Mutations in a minibinder designed against a CO dehydrogenase maturation factor

An arginine flanked by two glycines marked one loop of the binding site on the target, a CO dehydrogenase maturation factor from Halobacteriales. A second loop, rich in glycine, leucine and methionine, also contributed. All complexes described here were modeled, and every binding outcome is a prediction drawn from those models rather than a measurement.

Target sequence, possibly one domain of the protein: MKLAITGKGGVGKSTLSAAIAQHIADQREVIAIDGDPDMNLAGTLDIERPAPITRETSLIEDRAGSSGGLLQMQPEVEDVLKDYSVPFGAAGRLVTIGPPEGGGTGCMCPENNFIRALVNQALDADDVIMDMEAGIEHLGRGTADDMDAMIVVIEPSRASIETAHQIQSLANDIGIDEIYGFLNKVRDEAEAELVREQADIPIIETFGYDEDVAAAGLQGTSPVEESEALRAVAVDVLDAVSE

Starting binder, 94 residues: NFHVPFIKEIYEKLQEYVEEEDLEELKDIYETYKNAAEDADSEEERTEIFIQYLRDLLDFLMFNAKSKKDYNKAIEVMEEIQDKHLEAVEEANQ

Here is the predicted structure of the unmutated complex.
Amino acid sequence: MKLAITGKGGVGKSTLSAAIAQHIADQREVIAIDGDPDMNLAGTLDIERPAPITRETSLIEDRAGSSGGLLQMQPEVEDVLKDYSVPFGAAGRLVTIGPPEGGGTGCMCPENNFIRALVNQALDADDVIMDMEAGIEHLGRGTADDMDAMIVVIEPSRASIETAHQIQSLANDIGIDEIYGFLNKVRDEAEAELVREQADIPIIETFGYDEDVAAAGLQGTSPVEESEALRAVAVDVLDAVSE
Amino acid sequence: NFHVPFIKEIYEKLQEYVEEEDLEELKDIYETYKNAAEDADSEEERTEIFIQYLRDLLDFLMFNAKSKKDYNKAIEVMEEIQDKHLEAVEEANQ
């Protein structure tokens, strides 16, 4: 299963990503990719954060740069998934992409090509969980073909629903047709139904305010370890998209 | 200016790997770099223009190739032409 998890910032995307990734890691090999510049996935899994790939500027230039009039168009990245990842669970590995190094200055072309090659290499694995910023920044037709589904994490707000529609449109444009919603922070079924009426994305699962998840956030501990309800809904989501 | 024929050859060969709706953007990239190579003042500058052309094409193909298979084939074509371009650059420096 190769799953992209995305949504507007602050909707609880990393919480769902961590719960699904941890569930898979405890049963079989999984690669988790933290593609969000906020780099929250490692903390949510309660592990040491891998060094961000975008900070490895010498490595990127060596593998994806140019020298002597020759551009390296197919960066070698096989060692990167091993050497720049941190293990979690029984058989999981986490890679952290990090924020763009360019920061609005200089050319980002070697960085983009290196990250594309890395994501493409990771998607050769059987199970991949990709935690993404709102949108599809690290996906394109060259990498999106390997994705089995996308989950958009949505909260009950107009801004979150509008972001979800933008994501759906972008995903369709690059050939991702299996797009599902996860409705988070729902107070009751009436609120959930109101969101279902406004969203054009099928909502496969809902999740409420969970005090164990909230407490884990304040304490800096893993919400996946602290909330049985979160672990249960993550299994339900994975089962729903696997069909 | 031997760089311009290589820039043109890449443009012509990449068209089959790109969706119809994106061919105008591919042409715009080609014309930008063709004009830059024609206007350049040195062979070193022309070589850098060719490298930058390839970089912009990589970014373009990431989102606009027809499929992963077409993306990979386009990269192979670009690598083949880059090798010929490098040979021409090396011959020009002798």
């Amino acid at each position: 299963m190769k799953l992209a998890i995305t949504g507007k910032g602050g909707v609880g995307k990393s919480t769902l990503s961590a719960a699904i990734a941890q569930h898979i890691a405890d049963q079989r090999e999984v690669i988790a990719i933290d593609g969000d510049p906020d780099m929250n996935l490692a903390g949510t899994l309660d592990i040491e954060r891998p060094a961000p790939i975008t900070r490895e500027t010498s490595l990127i230039e060596d593998r994806a740069g140019s020298s002597g009039g020759l551009l390296q168009m197919q960066p070698e990245v096989e060692d990167v998934l091993k050497d720049y990842s941190v293990p979690f669970g029984a058989a999981g590995r986490l890679v952290t992409i990090g924020p763009p190094e360019g920061g609005g200055t200089g050319c980002m072309c070697p960085e983009n090509n290196f990250i594309r090659a890395l994501v493409n290499q990771a998607l050769d694995a059987d199970d991949v969980i990709m935690d993404m910023e709102a949108g599809i920044e690290h996906l394109g037709r060259g990498t999106a073909d390997d994705m089995d589904a996308m989950i958009v994490v949505i909260e009950p707000s107009r801004a979150s629903i509008e972001t979800a529609h933008q994501i759906q449109s972008l995903a369709n444009d690059i050939g991702i047709d299996e797009i599902y919603g996860f409705l988070n922070k729902v107070r009751d079924e009436a609120e959930a139904e109101l969101v279902r009426e406004q969203a054009d994305i099928p909502i496969i699962e809902t999740f409420g305010y969970d005090e164990d998840v909230a407490a884990a956030g304040l304490q800096g501990t893993s919400p996946v370890e602290e909330s049985e309800a979160l672990r249960a809904v993550a299994v339900d989501v994975l089962d729903a998209v696997s069909e | 200016n031997f760089h311009v024929p290589f820039i043109k050859e890449i443009y012509e060969k990449l068209q089959e790997y790109v969706e119809e709706e994106d061919l105008e953007e591919l042409k715009d990239i080609y014309e930008t770099y063709k004009n830059a190579a024609e206007d350049a003042d040195s062979e070193e500058e022309r070589t850098e223009i060719f490298i930058q052309y390839l970089r912009d094409l990589l970014d373009f193909l990431m989102f606009n190739a027809k499929s992963k298979k077409d993306y990979n084939k386009a990269i192979e074509v670009m690598e083949e032409i880059q090798d010929k371009h490098l040979e021409a650059v090396e011959e020009a420096n002798q």

The binder engaged the site through helices 3 and 4. Binder residues from I51 to L58 and from I75 to L86 lay against the target's S66–Q74 loop, while binder M62, F63, K68 and Y71 met the target's R141 loop and the nearby helical residues R116, D145 and D146. All mutations were in the binder. Each round was made from, and compared with, the best design so far, termed the template.

In round 1, E19N/F63P left predicted binding about the same. At the end of helix 3, F63 had packed on target L139 and G140, whereas proline made a backbone hydrogen bond to target R141. The new N19, in a loop, only grazed R141. The phenyl ring appeared dispensable, perhaps because binder M62 picked up packing on target H138 and L139.

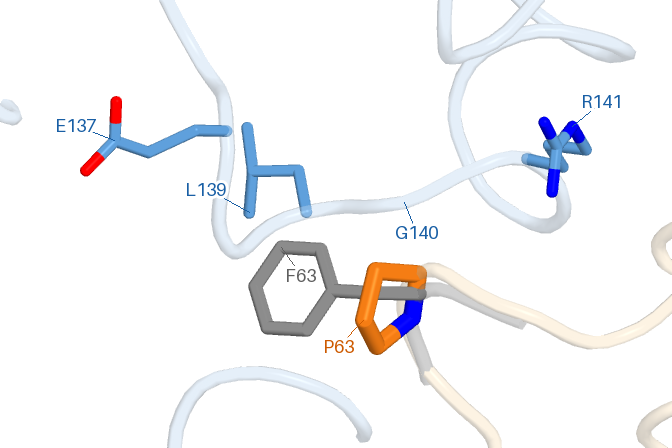
F63P near target L139, G140 and R141, with the old side chain gray, the new one orange and target residues blue. Only one of the repeated predictions is pictured each time, with dashes for its possible hydrogen bonds; a bond that most other predictions lack is treated as absent in the text.

Round 2, N64K/Q82F, ranked far worse. Binder position 64 stayed at the fringe of target R141. In helix 4, Q82 had packed on target L70, L71 and M73 and hydrogen-bonded to the L71 backbone. Phenylalanine, which has no polar group, lost that bond and the L70 contact, and binder I51 came off L70 and L71. The ring may have fitted this loop poorly.

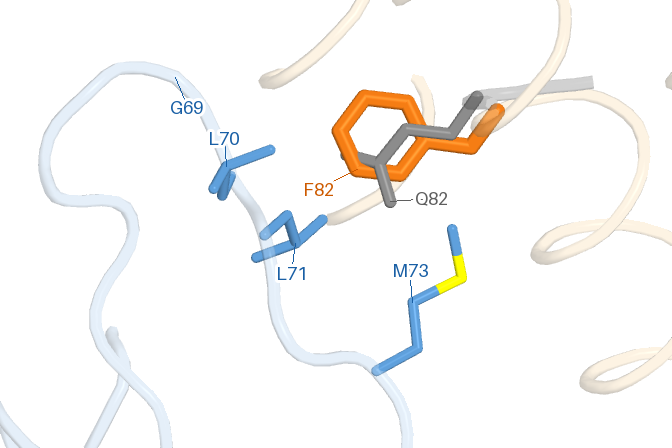
Q82F beside target G69, L70, L71 and M73.

With D59M/Q82I in round 3, predicted affinity was far lower. Binder D59, in helix 3, had only brushed target C109 and N112. Isoleucine is shorter than glutamine and lacks its amide, but the variant could not be placed reliably on the target, so no new contacts were available to explain the result.

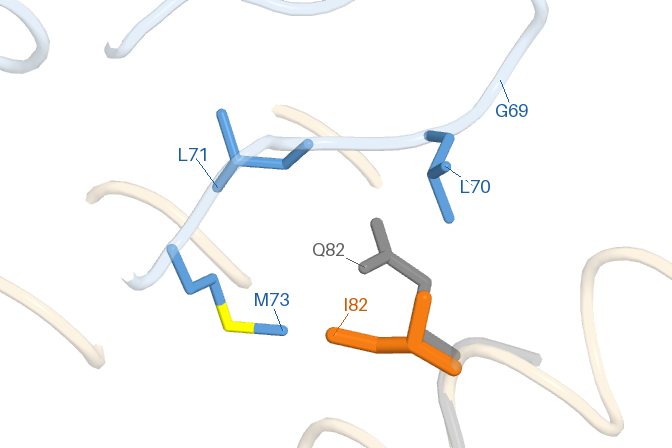
Q82I, laid onto the template's pose, near target G69, L70, L71 and M73.

Computed binding went down for K66A/E79Y in round 4. Binder loop position 66 remained marginal. In helix 4, E79 had packed on target M73 and Q74 and hydrogen-bonded to Q74. Tyrosine kept the packing and bonded to the backbone of both, but binder Q82 lost M73, suggesting that the ring disturbed the fit nearby.

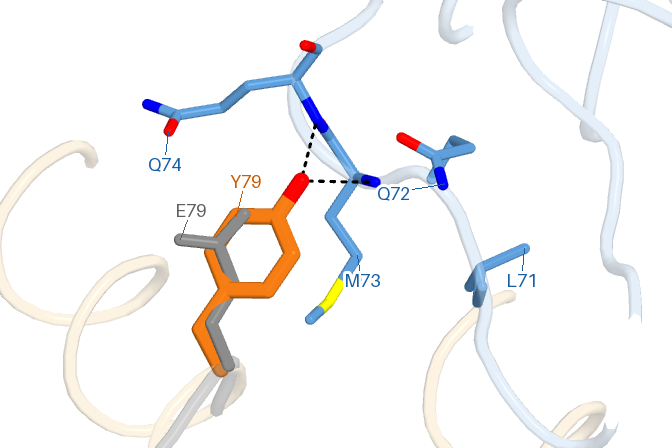
E79Y next to target M73 and Q74.

Round 5 introduced L54P/Y71H, and predicted binding was far weaker. Histidine in helix 4 still packed on target R116 and G142 but lacked the tyrosine's hydrogen bond to R116. P54 kept the leucine's contact with target L71 and added M73. However, proline cannot donate a backbone hydrogen bond and may have distorted helix 3, where binder R55 and M62 lost bonds to target S66 and G142, respectively.

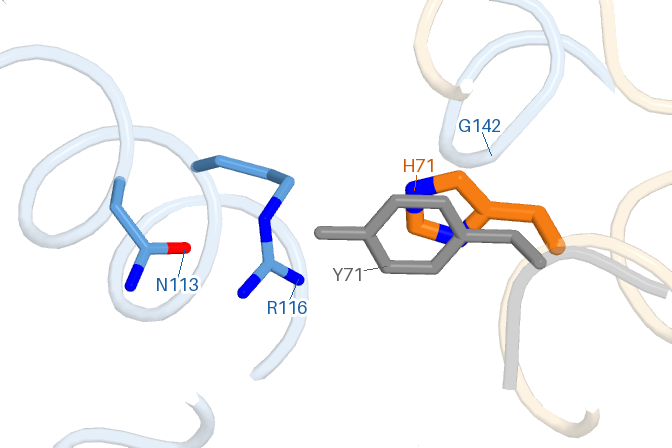
Y71H with target N113, R116 and G142.

I75N/L86W, tested in round 6, ranked far worse. Both positions lay in helix 4. Asparagine still packed on target Q74, and tryptophan added target G68 to the leucine's contacts with G69 and L70. Elsewhere, binder L54 lost target L71, and binder Y71 stopped packing on target R116. The bulky indole or asparagine's low helix propensity may have been responsible.

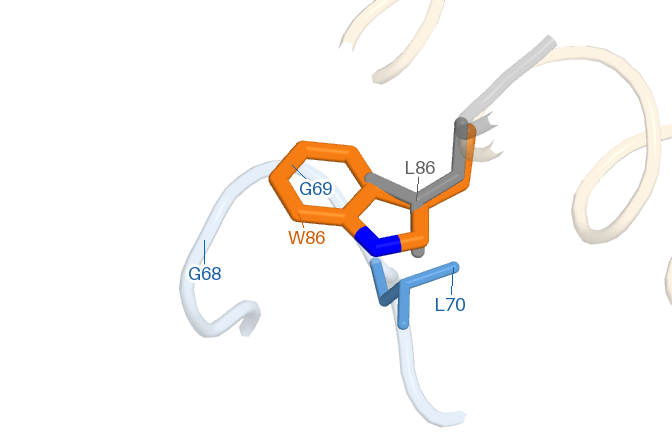
L86W against target G68, G69 and L70.

In round 7, L58N/M62Q sent computed binding sharply down. Two hydrophobic residues of helix 3 became amides. L58 had packed on target M73, which asparagine hardly reached. Q62 retained the methionine's packing on target R116 and its backbone bond to R141, but lost the one to G142. Polar groups probably suited this face poorly, although the two effects could not be separated.

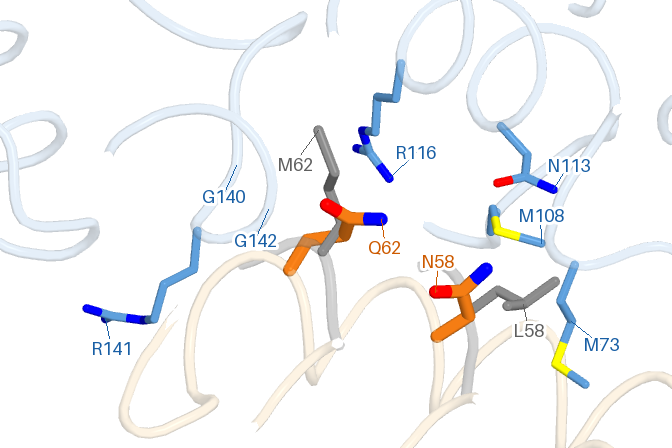
M62Q and L58N among target M73, M108, N113, R116 and G140–G142.

Predicted affinity was far lower for D59T/Q82H in round 8. T59 made no stable contact, while histidine reproduced the contacts of Q82, including the hydrogen bond to the target L71 backbone. That bond alone was therefore insufficient. Binder I51 lost target G69 and L70, hinting that the shape of residue 82 affected how the loop was seated.

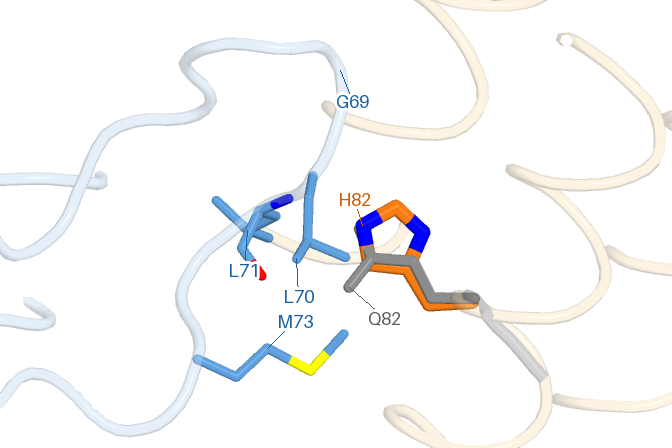
Q82H beside target G69, L70, L71 and M73.

Round 9, F63Q/I75T, ranked about level with the template. Glutamine gave up the ring's packing on target L139 and G140, again suggesting that F63 contributed little. Threonine, beta-branched like isoleucine, kept target Q74 and added M73, so some polarity was tolerated at binder position 75.

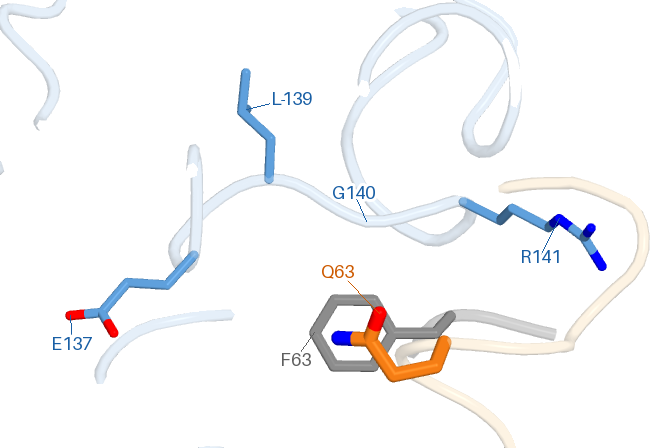
F63Q near target E137, L139, G140 and R141.

R55M/S67G, in round 10, gave stronger predicted binding and became the template. In helix 3, R55 had hydrogen-bonded to target S66 and packed on L71 and C109. Methionine gave up the bond but added target C107, and an uncharged, flexible chain plausibly suited this leucine and cysteine patch. G67 remained peripheral, yet glycine may have let the binder loop settle, since its neighbors A65 and K66 gained backbone bonds to target R141 as M62 lost its bond to target G142. Neither mutation was tested alone.

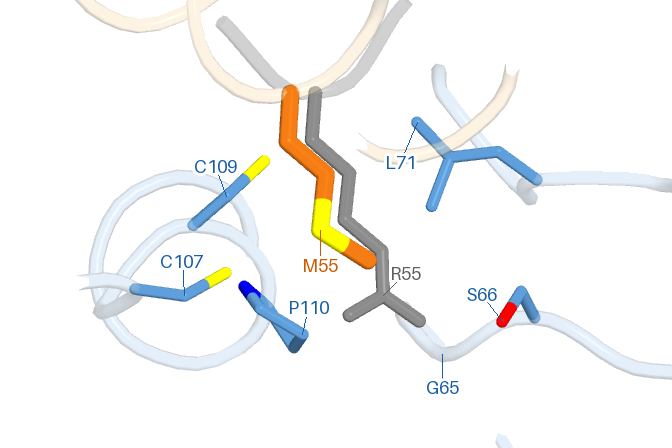
R55M with target S66, L71, C107 and C109.

In round 11, F6H/D41K left computed binding essentially unchanged. Neither binder position, one in helix 1 and the other in a loop, held a stable contact with the target before or after mutation.

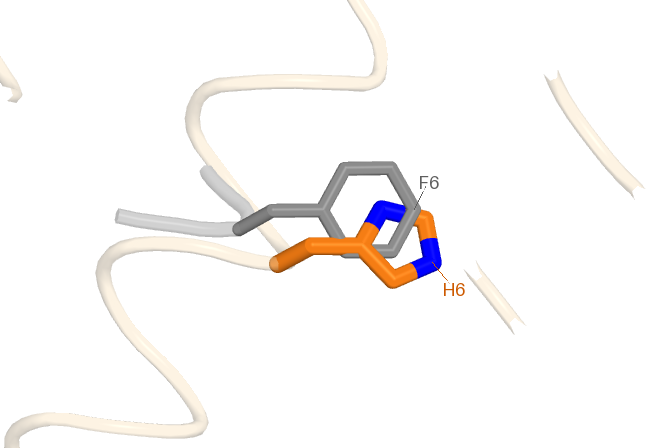
F6H, with no target residue close enough to be drawn.

Y71D/L86Q ranked worse in round 12. The short aspartate lost the tyrosine's hydrogen bond and packing with target R116 and barely reached G142. Q86 bonded to the target G68 backbone and kept L70 but lost G69. Binder I51 also left target L70 and L71, and a salt bridge that the template had between binder E19 and target R141 disappeared. The new polar contact apparently did not offset these losses.

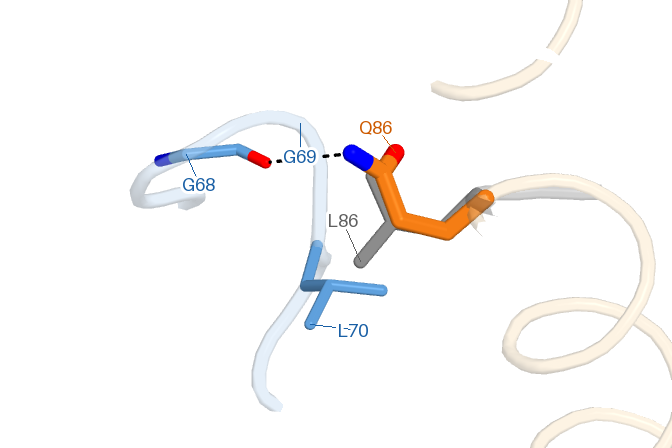
Q86 of the L86Q mutation beside target G68, G69 and L70.

For F63Y/Y71V in round 13, predicted affinity was lower. In this template F63 packed on target I136 and G140, and tyrosine kept only G140. Valine lost target R116 and scarcely touched G142, and the binder's E19 salt bridge was again absent. Because position 63 had tolerated larger changes, the shortening at position 71 was the likelier cause.

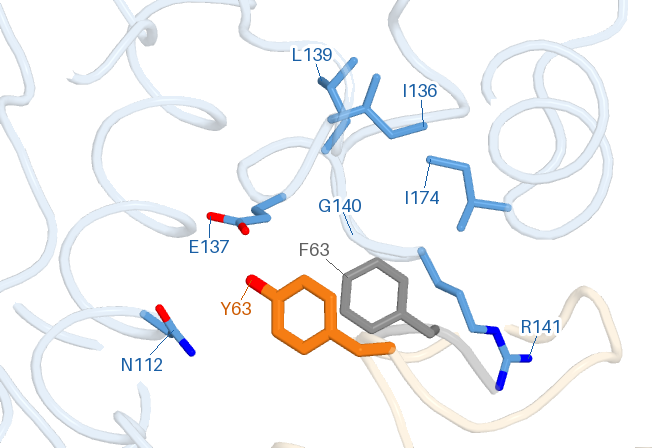
F63Y near target I136, L139, G140 and R141.

Round 14 combined M55Y/A65V, and computed binding went down. Tyrosine kept target L71 and C109, exchanged C107 for P110 and bonded to the backbone of target A64. V65 packed on target R141, but binder residues 65, 66 and 68 lost their backbone bonds to it. A branched side chain may have strained this binder loop, or the rigid ring may have fitted less well than methionine.

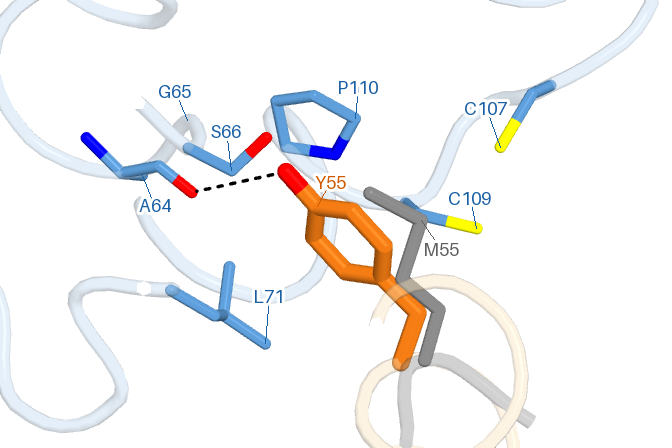
M55Y with target A64, L71, C107, C109 and P110.

In round 15, E19L/M62F ranked better and was carried forward as the template. M62 had packed only on target R116. Phenylalanine kept that contact, spread across target H138, L139, G140, G142 and T143, and made backbone bonds to both R141 and G142. A flat ring can lie close against a glycine-rich backbone, which may explain the gain, though it was not isolated. L19 still packed on target R141, without the glutamate's salt bridge. Target R116 lost its contacts with binder Y71 and formed a salt bridge with binder D59.

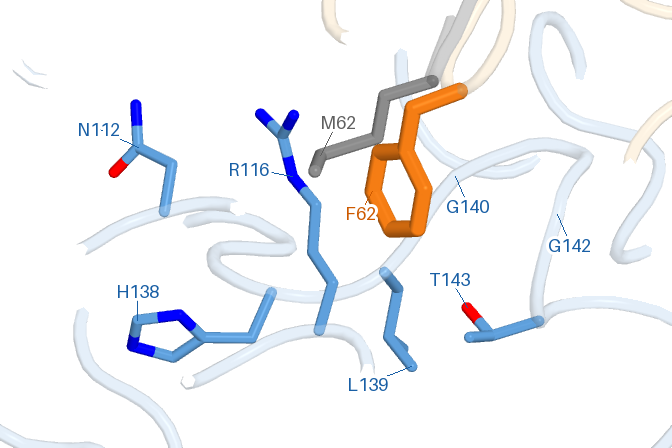
M62F among target R116, H138, L139, G140, G142 and T143.

Predicted binding was far weaker with I75H/Q82D in round 16. Histidine lost the isoleucine's packing on target Q74. Aspartate, shorter than glutamine and unable to donate a hydrogen bond, kept only target M73, losing L70 and L71. Binder F62 also lost target G142 and T143, suggesting that the disturbance spread across the site.

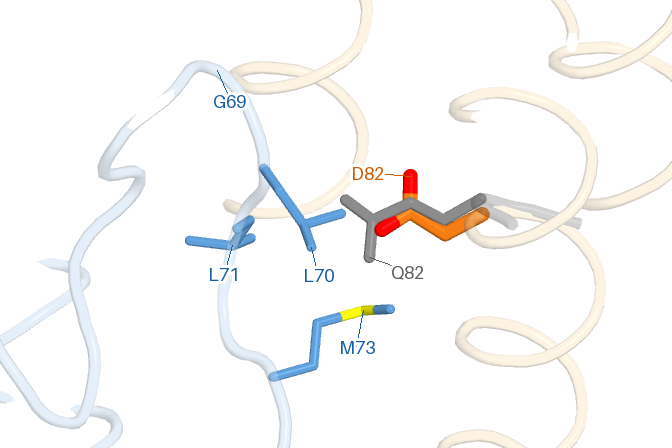
Q82D beside target G69, L70, L71 and M73.

Y71F/E79F lowered predicted affinity in round 17. F71 packed on target G142 as the tyrosine had, whereas F79 kept target M73 but lost both packing and hydrogen bonding with Q74. Binder F62 also lost G142. Position 79 seemed the likelier cause, in line with the earlier aromatic substitution there.

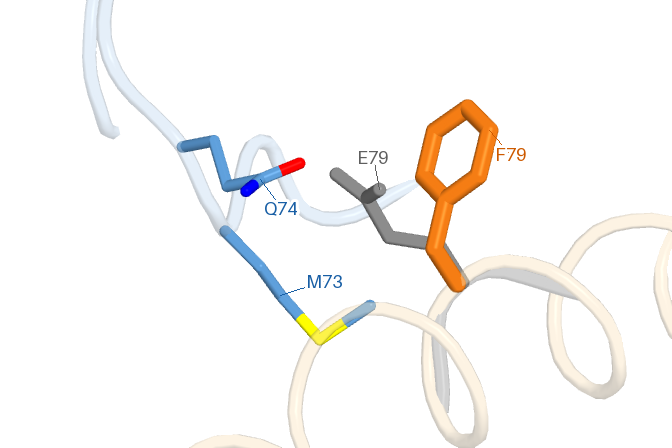
E79F next to target M73 and Q74.

The best design overall was that of round 15, carrying E19L/R55M/M62F/S67G. It ranked better than the starting binder, and its interface was predicted with confidence.

Final binder sequence: NFHVPFIKEIYEKLQEYVLEEDLEELKDIYETYKNAAEDADSEEERTEIFIQYLMDLLDFLFFNAKGKKDYNKAIEVMEEIQDKHLEAVEEANQ

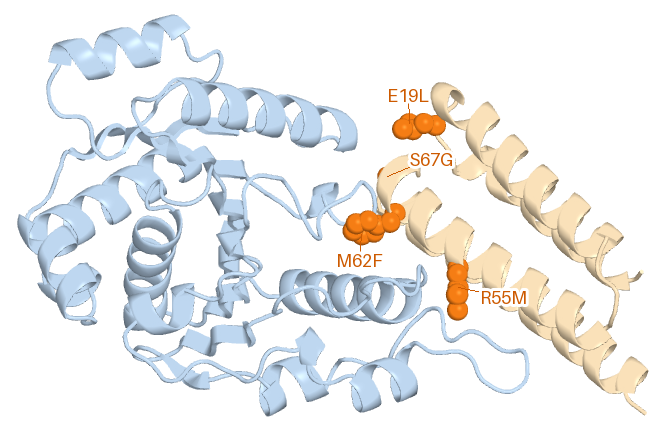
The final complex, with the target pale blue, the binder pale orange and side chains that differ from the start shown as orange spheres.

Because mutations came in pairs, preferences at single positions remain inferences. The predictions favored a hydrophobic face on binder helix 3, with I51, L54 and L58 against the target's G69–M73 stretch, methionine at 55 on target L71, C107 and C109, and phenylalanine at 62 along the target's H138–T143 loop. They also favored a glycine-containing binder loop that offered backbone bonds to target R141, while binder K68 and D59 paired with target D146 and R116, respectively.

On binder helix 4, the predictions favored glutamine at 82 for the target L71 backbone, glutamate at 79 for target Q74, tyrosine at 71 over target G142, a beta-branched residue at 75 and leucine at 86. Every variant that replaced Q82 ranked far worse. Other changes to avoid, by the same predictions, were proline at 54, amides at 58 and 62, short side chains at 71, and aromatic rings at 55, 79 and 86. Binder position 63 tolerated loss of its ring, and the changes at 6 and 41, away from the interface, made no evident difference.